Engineer: The target is the mitomycin resistance protein, with this sequence: MSSPDRRDDTTGQTDLLELANVGPAVARHLARVGITRTGQLAGLDPVELYDRLCALDGRRYDPCLLDTFMSAVEQADGGPARPWWDYTAGRKRLLSERVR

The starting antibody Fv, numbered sequentially along each chain, is: VH: EVQLQESGPSLVKPSQTLSLTCSVTGDRITRGRWSWIRKFPGNKLEYMGYISFTGSTYYHPSLKSRISITRDTSKNQHYLQLSSVTTEDTATYYCANGNFVYWGEGTLVTVSA VL: DIVLTQSPATLSVTPGDSVSLSCRASQSVSNRLHWYQQKSHESPRLLIKYASMRISGIPSRFSGSGSGTDFTLSINSVETEDFGMYFCQQRTFGSTTFGGGTKLEIK

The two are predicted to dock like this:
């Protein structure tokens, strides 16, 4: 991801690309589930976003996409920029504790 | 509805460890982040730190040597420990969720000999 | 360490007045600036997230603006229930700090 000196003059999709682990493909996935600005991510459940995307497409995406969503939500809440693979253990625990 | 409630002693002696519990209902502490904030006399707020759903912690640098935030996921509780307290640690202590929409009621802790 | 400076420290007004509260950051926080209200004997209440996004249930007389280092909370036609403390907060990449607060009081 490039980090030019230009200022973002809107709150559109470009501020999602400022998040670590969020490139154009992830930003497109987020847009398809209604997320076009970083402020909309704050406080959301990343598992619900992932499930919504999977339901939209009738398939299961690679679980690493959920790790990326977890990273994006944490950054939107003011947390650190960490590699997406730091979230894998937490993802597995969350999924094992869900009530179905 | 998410609800948070702080509990612990209201009076702590200098040099002791302040220990508080945040009990959470309506959500699981294995999601998101869970924070501690305190308000000093004179209405100044200080962010103290968080524990994340992964168990990772962040502590404000001014408290780093004295603070510990832990959790018990089976009780859906998270805990604040602040060691070596002085009268300057007298404050109302709050817990809050990661986006700060839900806060506990706050508990006043007085540090006095 | 990002310092948030709120001004004025106290703002005395009559109900019906419109007011603006300032928060200035020591370095850019982009749009990651949030506003809280705290009335006597209550917990802080989030009003505005991400500079301008009003939280559900907050009256439309509250609005926020700004970006970078200079932010404003506006209250259009203050009501008696609005008196109390107002805090700004930044949350950027592992850093969370609050401003010193502005007290909104009845003249």

Analyst: Every structure and binding outcome here is a computed prediction, not a measurement.

Engineer: VH Asn99 rests against the target's Ala42 and Gly43, and VL Arg32 hydrogen-bonds to the backbone of its Gln75. Is a variant with VH Asn99Met and VL Arg32His predicted to bind more or less avidly than the starting design?

Analyst: Less avidly, with no reliable placement on the target. Histidine may be too short to reach that backbone, but either mutation could be responsible.

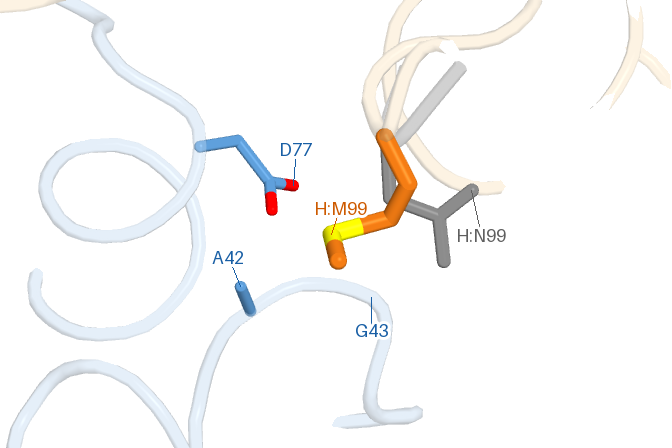
VH Asn99Met near the target's Ala42, Gly43 and Asp77, with the old side chain gray, the new one orange and target residues blue. Each close-up shows one of several predicted models, with close polar atoms joined by dashes; the text counts only contacts that most of the models share.

Engineer: Is predicted binding enhanced by VH Ser52Tyr with VL Arg32Thr? The serine only grazes the target's Glu74, and the arginine makes that Gln75 bond.

Analyst: No, greatly diminished, and the complex is uncertain. Tyrosine may crowd the interface, or threonine may lack arginine's reach.

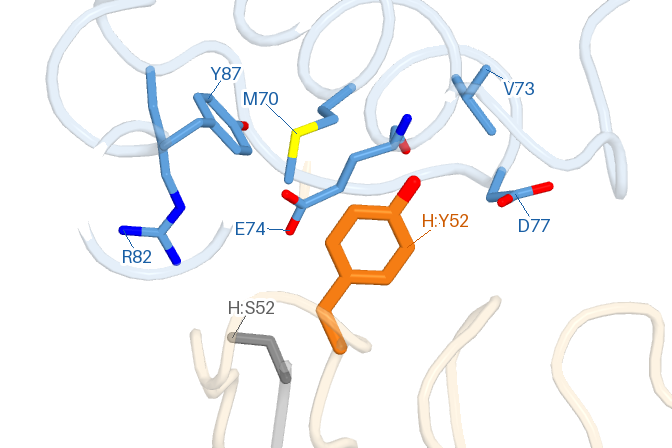
VH Ser52Tyr near the target's Met70, Glu74 and Tyr87.

Engineer: VL Tyr50, in CDR-L2, lies against the target's Thr38 and Gly39 and hydrogen-bonds to its Ala76 backbone. What does VL Tyr50Thr do to predicted affinity?

Analyst: It reduces it sharply, leaving no dependable binding geometry. Threonine keeps a hydroxyl, but probably cannot cover that surface or extend to Ala76 without the ring.

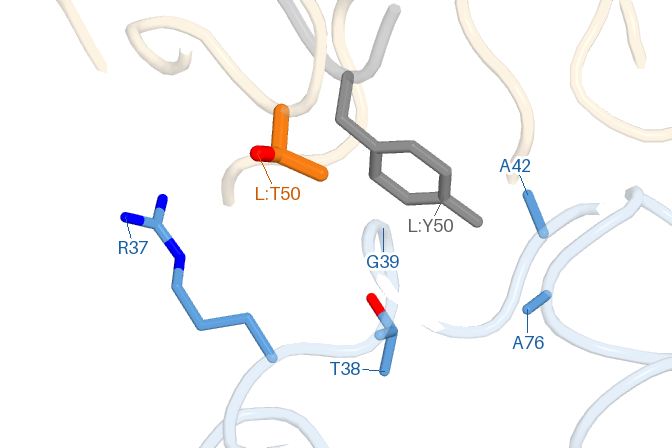
VL Tyr50Thr near the target's Thr38, Gly39 and Ala76.

Engineer: Take the same serine beside the target's Glu74 and arginine at its Gln75. Does VH Ser52Asn with VL Arg32Gln bind more or less avidly in the prediction?

Analyst: Far less avidly, with no clear docking. All three replacements of VL Arg32 fare badly, suggesting that its long, charged side chain matters, though each comes with a second mutation.

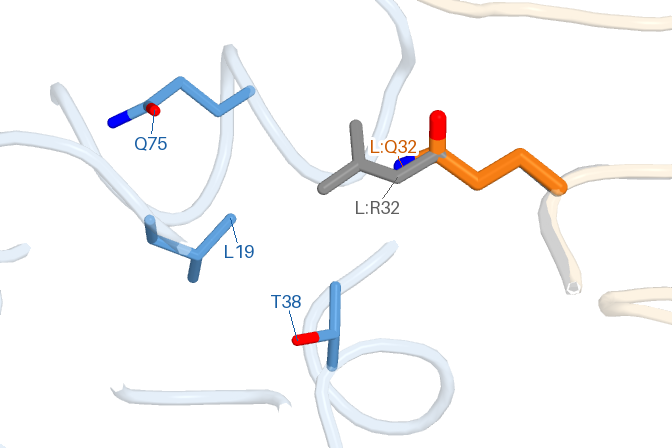
VL Arg32Gln, overlaid on the earlier design's pose, near the target's Leu19, Thr38 and Gln75.

Engineer: Is modelled binding enhanced by VL Tyr50His with VL Ser95His? The tyrosine spans the target's Thr38, Gly39 and Ala76, while the serine brushes its Gly78.

Analyst: No, it is much diminished, and the arrangement is unresolved. As with threonine, a shorter side chain probably cannot do the tyrosine's job, although VL His95 may contribute.

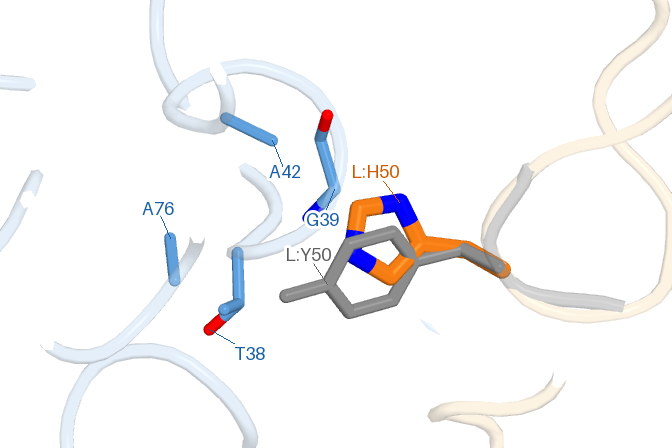
VL Tyr50His, overlaid on the earlier design's pose, near the target's Thr38, Gly39 and Ala76.

Engineer: In CDR-L3, VL Arg91 hydrogen-bonds to the target's Asp77 backbone, and VL Gly94 pairs backbone to backbone with its Gly78 and Gly79. What do VL Arg91Asn and VL Gly94Pro do to computed affinity?

Analyst: They reduce it, and no trustworthy complex emerges. Asparagine is shorter than arginine, and proline restricts the backbone and lacks an amide hydrogen, so either could disrupt those bonds.

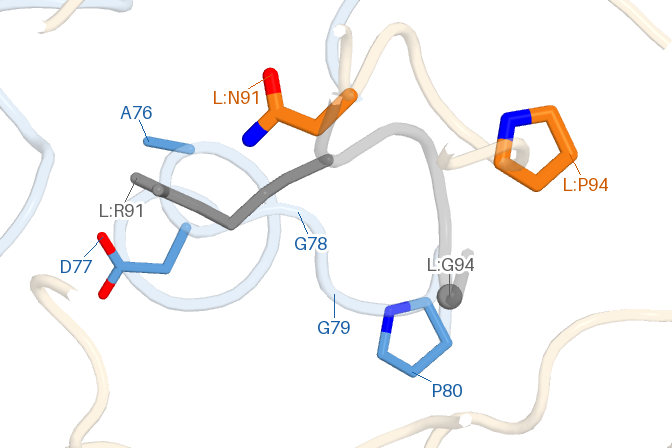
VL Arg91Asn and VL Gly94Pro near the target's Asp77, Gly78 and Gly79.

Engineer: With VL Gly94Ala alone, at that same backbone pairing, is binding predicted to be more or less avid?

Analyst: Far less avid, without a credible placement. Alanine adds just a methyl group, so the close approach probably needs glycine's small size or backbone freedom. The starting design remains the running best.

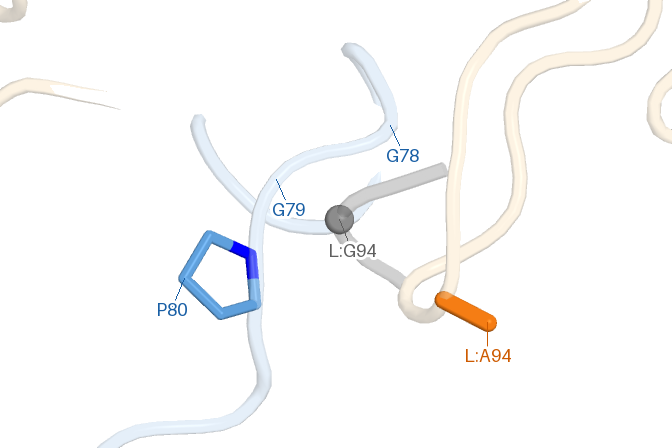
VL Gly94Ala, overlaid on the earlier design's pose, near the target's Gly78, Gly79 and Pro80.

Engineer: VH Tyr58, in CDR-H2, has no consistent contact with the target. Is predicted binding enhanced by VH Tyr58Asn?

Analyst: Yes, enhanced, and this becomes the running best. The asparagine makes no consistent contact either, while VH Arg31 gains a salt bridge to the target's Glu48. The effect may be indirect, since the local contacts don't explain it.

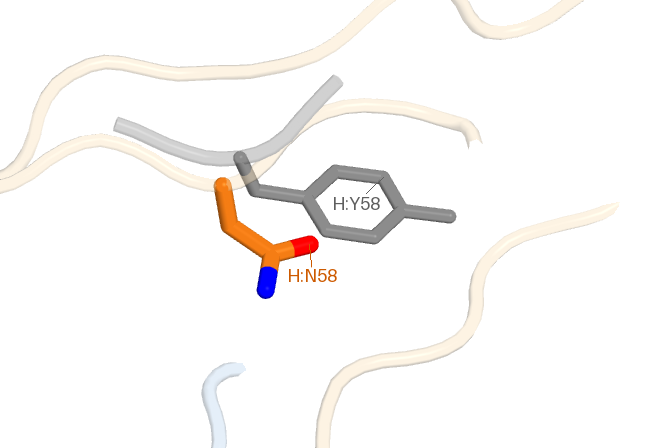
VH Tyr58Asn, with no target residue near enough to draw.

Engineer: VH Tyr50 hydrogen-bonds to the target's Glu74 and touches its Gly79. VH Thr54 sits against the target's Gly90, with a backbone hydrogen bond to its Arg93. What do VH Tyr50Lys and VH Thr54Leu do to expected affinity?

Analyst: They reduce it. The lysine bonds to the target's Asp77 backbone instead, and the leucine meets its Tyr87. VH Arg33 loses its own bond to that Asp77 backbone. Although VH Asn99 gains a bond to the target's Ala42 backbone and VH Arg31 escapes a nearby positive charge, the new contacts apparently don't repay the lost ones.

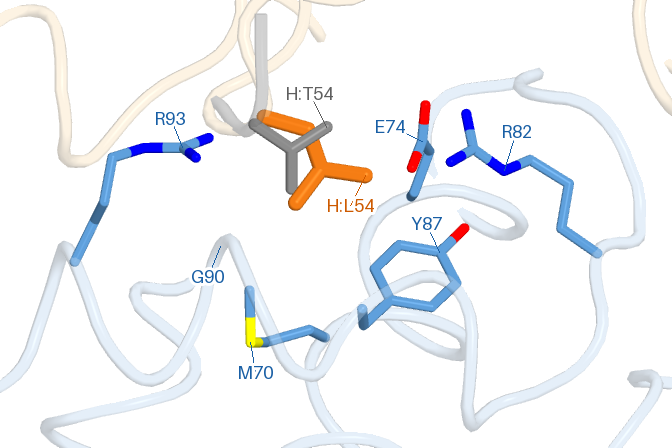
VH Thr54Leu near the target's Tyr87, Gly90 and Arg93.

Engineer: VH Phe53 nestles against the target's Met70 and Leu94. Is VH Phe53Ile predicted to bind more or less avidly than the running best?

Analyst: Less avidly. The antibody docks differently, with the isoleucine against the target's Leu44. Being hydrophobic seems insufficient here, and the broad, flat ring may help hold the original orientation.

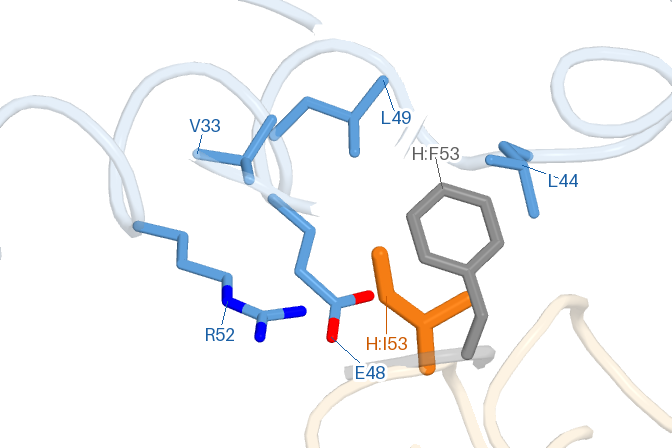
VH Phe53Ile, with the old binder overlaid on the new pose, near the target's Val33, Leu44 and Leu49.

Engineer: VH Thr30 touches the target's Glu97, and VL Phe93 leans on its Gln75. Is computed binding enhanced by VH Thr30Glu with VL Phe93Ser?

Analyst: Yes, enhanced, and both join VH Asn58 in the running best. VL Ser93 forms a backbone-to-backbone bond with the target's Gly78, and VH Glu30 rests against its Leu94. VH Arg31 settles against the target's Asp45 and Val47 but loses the Glu48 bridge, and VL Ser30 loses a bond to the target's Glu18. The added contacts may outweigh such losses and the like charges, with VH Glu30 near the target's Glu97 and VH Asp27 near its Asp45. Neither mutation can take the credit alone.

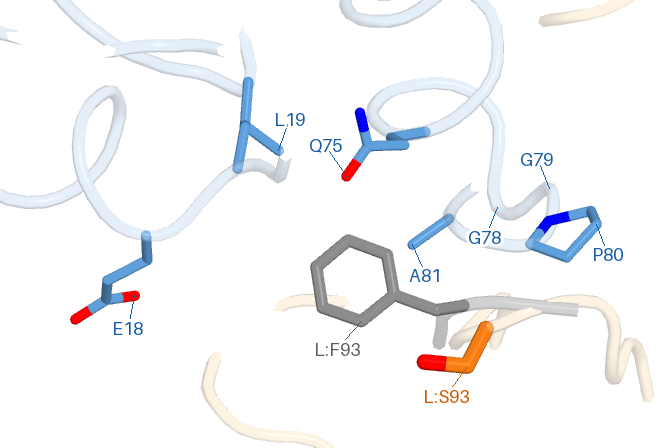
VL Phe93Ser near the target's Gln75, Gly78 and Gly79.

Engineer: VH Arg33 contacts the target's Glu74 and holds its Asp77 by a salt bridge and a backbone bond. VH Gly98 only skims that Asp77. What do VH Arg33Ser and VH Gly98His do to predicted affinity?

Analyst: They reduce it. The serine makes no lasting contact, while the histidine takes over contact with Asp77, including the backbone bond. VH Arg31 also lies less closely against the target's Asp45, and VH Phe53 leaves its Val73. That loosening may be part of the cost.

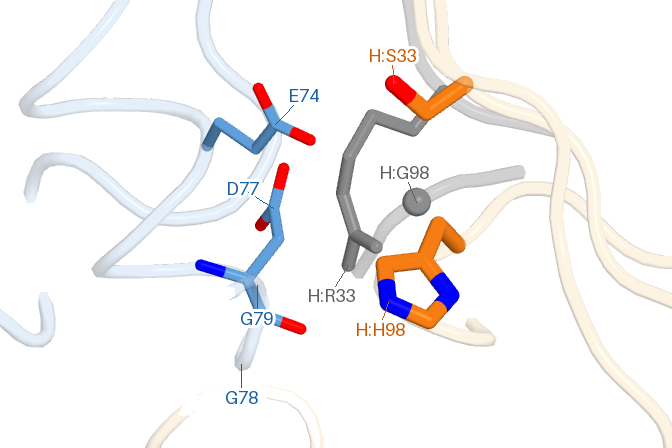
VH Arg33Ser and VH Gly98His near the target's Glu74 and Asp77.

Engineer: VH Gly32 has no regular contact, and VH Arg33 has that hold on the target's Glu74 and Asp77. Is VH Gly32Arg with VH Arg33Gln predicted to bind more or less avidly?

Analyst: More avidly, so both enter the running best. VH Arg32 hydrogen-bonds to the target's Gly43 backbone and lies against its Asp45, and VH Asp27 no longer sits close to that acid. VH Gln33 hardly reaches the target's Glu74 and Asp77, so the salt bridge at position 33 is dispensable in this combination. The positive charge may be better placed near Asp45, though neither mutation appears alone.

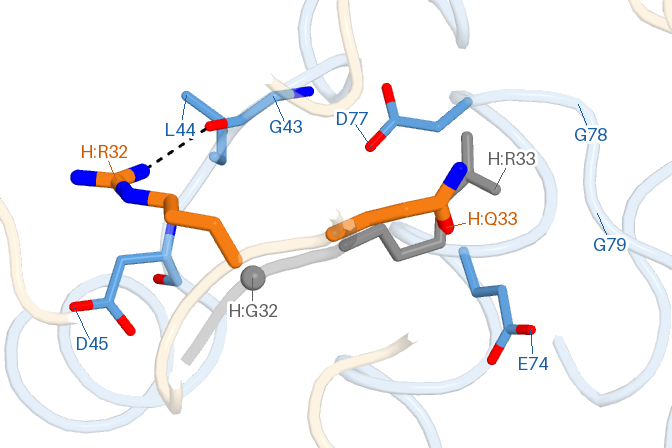
VH Gly32Arg and VH Arg33Gln near the target's Gly43, Asp45, Glu74 and Asp77.

Engineer: VH Phe53 now contacts the target's Pro46, Met70, Val73 and Glu74. VH Asn99 lies against the target's Ala42 and Gly43, bonding to the Ala42 backbone. Is modelled binding enhanced by VH Phe53Tyr with VH Asn99Val?

Analyst: No, diminished. The tyrosine keeps the same neighbors. The valine keeps its own and adds the target's Asp77, but cannot make the side-chain hydrogen bond, and VL Arg91 sits less snugly against Asp77. The lost bond may matter, as may a hydroxyl in a largely nonpolar patch.

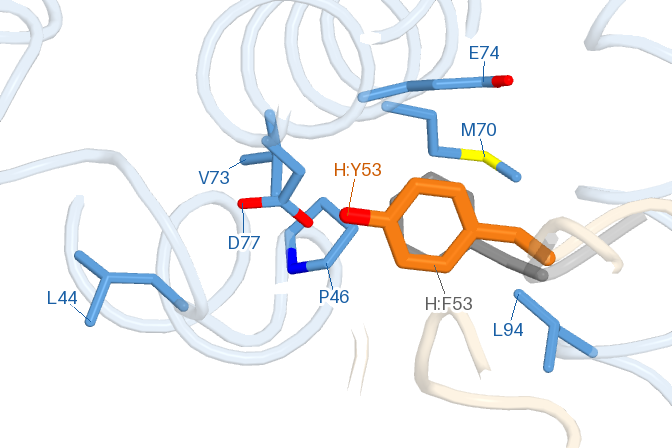
VH Phe53Tyr near the target's Pro46, Met70, Val73 and Glu74.

Engineer: VH Arg31 lies against the target's Asp45 and Val47, forming a salt bridge with the aspartate. What does VH Arg31Glu do to expected affinity?

Analyst: It reduces it steeply, and the binding mode becomes uncertain. Reversing the charge probably turns attraction into repulsion beside the target's Asp45 and Glu48.

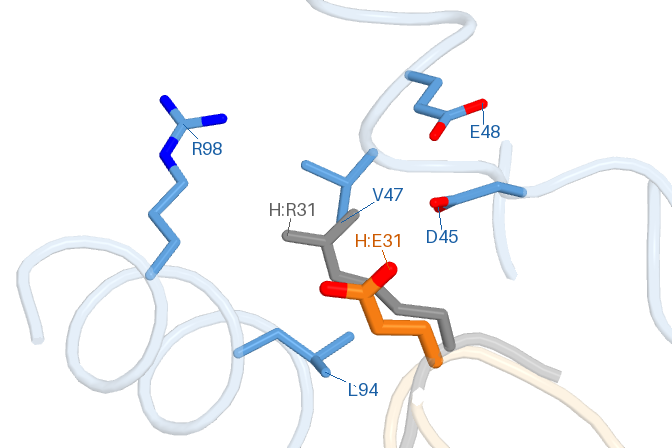
VH Arg31Glu, overlaid on the earlier design's pose, near the target's Asp45, Val47 and Glu48.

Engineer: What about VH Arg31Met at that salt bridge, together with VH Asn58Arg, where the asparagine just brushes the target's Pro80? Is predicted binding more or less avid?

Analyst: Far less avid, with no well-defined complex. Methionine is long but neutral, so both replacements at position 31 fit a need for positive charge. VH Arg58 could also be doing harm.

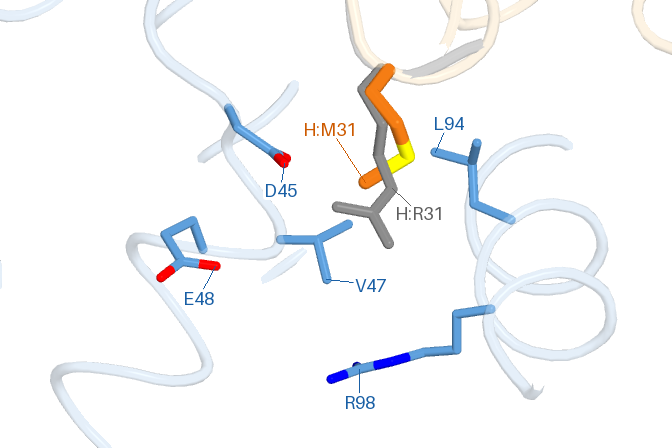
VH Arg31Met near the target's Asp45, Val47 and Glu48.

Engineer: Which design is best overall?

Analyst: The one carrying VH Thr30Glu, Gly32Arg, Arg33Gln and Tyr58Asn, plus VL Phe93Ser. It is predicted to bind far better than the start, with a confidently modelled interface. Its sequence is: VH: EVQLQESGPSLVKPSQTLSLTCSVTGDRIERRQWSWIRKFPGNKLEYMGYISFTGSTNYHPSLKSRISITRDTSKNQHYLQLSSVTTEDTATYYCANGNFVYWGEGTLVTVSA VL: DIVLTQSPATLSVTPGDSVSLSCRASQSVSNRLHWYQQKSHESPRLLIKYASMRISGIPSRFSGSGSGTDFTLSINSVETEDFGMYFCQQRTSGSTTFGGGTKLEIK

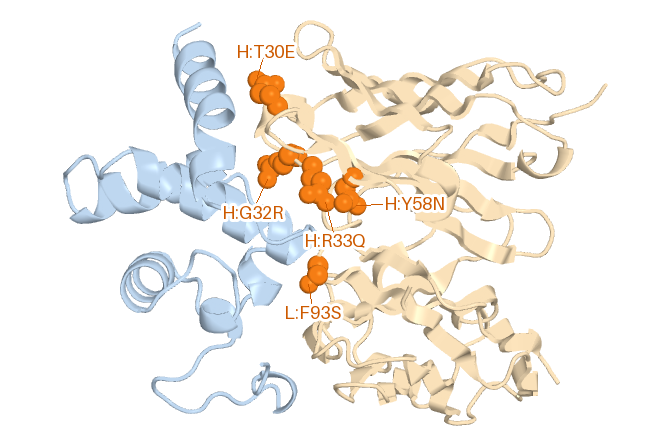
The whole final complex, with the target pale blue, the binder pale orange and side chains that differ from the start as orange spheres.

Engineer: What does this target want from a binder?

Analyst: The predictions favor positive charge facing the target's Asp45, from VH Arg31 and probably VH Arg32, and phenylalanine at VH 53 against the patch around its Met70 and Val73. They also favor hydrogen bonds to exposed target backbone. The clearest cases are VL Tyr50 reaching the target's Ala76 and VL Gly94 pairing with its Gly78 and Gly79.

Paired mutations give weaker support for keeping VL Arg32, VL Arg91 and VH Asn99, which bond to the target's backbone at Gln75, Asp77 and Ala42 respectively, and VH Tyr50 and VH Thr54 at its Glu74 and Arg93. The favored combinations also have modest polar side chains at VH 33, VH 58 and VL 93. The changes to avoid are removing the positive charge at VH 31, shortening VL Tyr50, swapping the VH 53 ring for a branched chain, and adding even a methyl group at VL 94.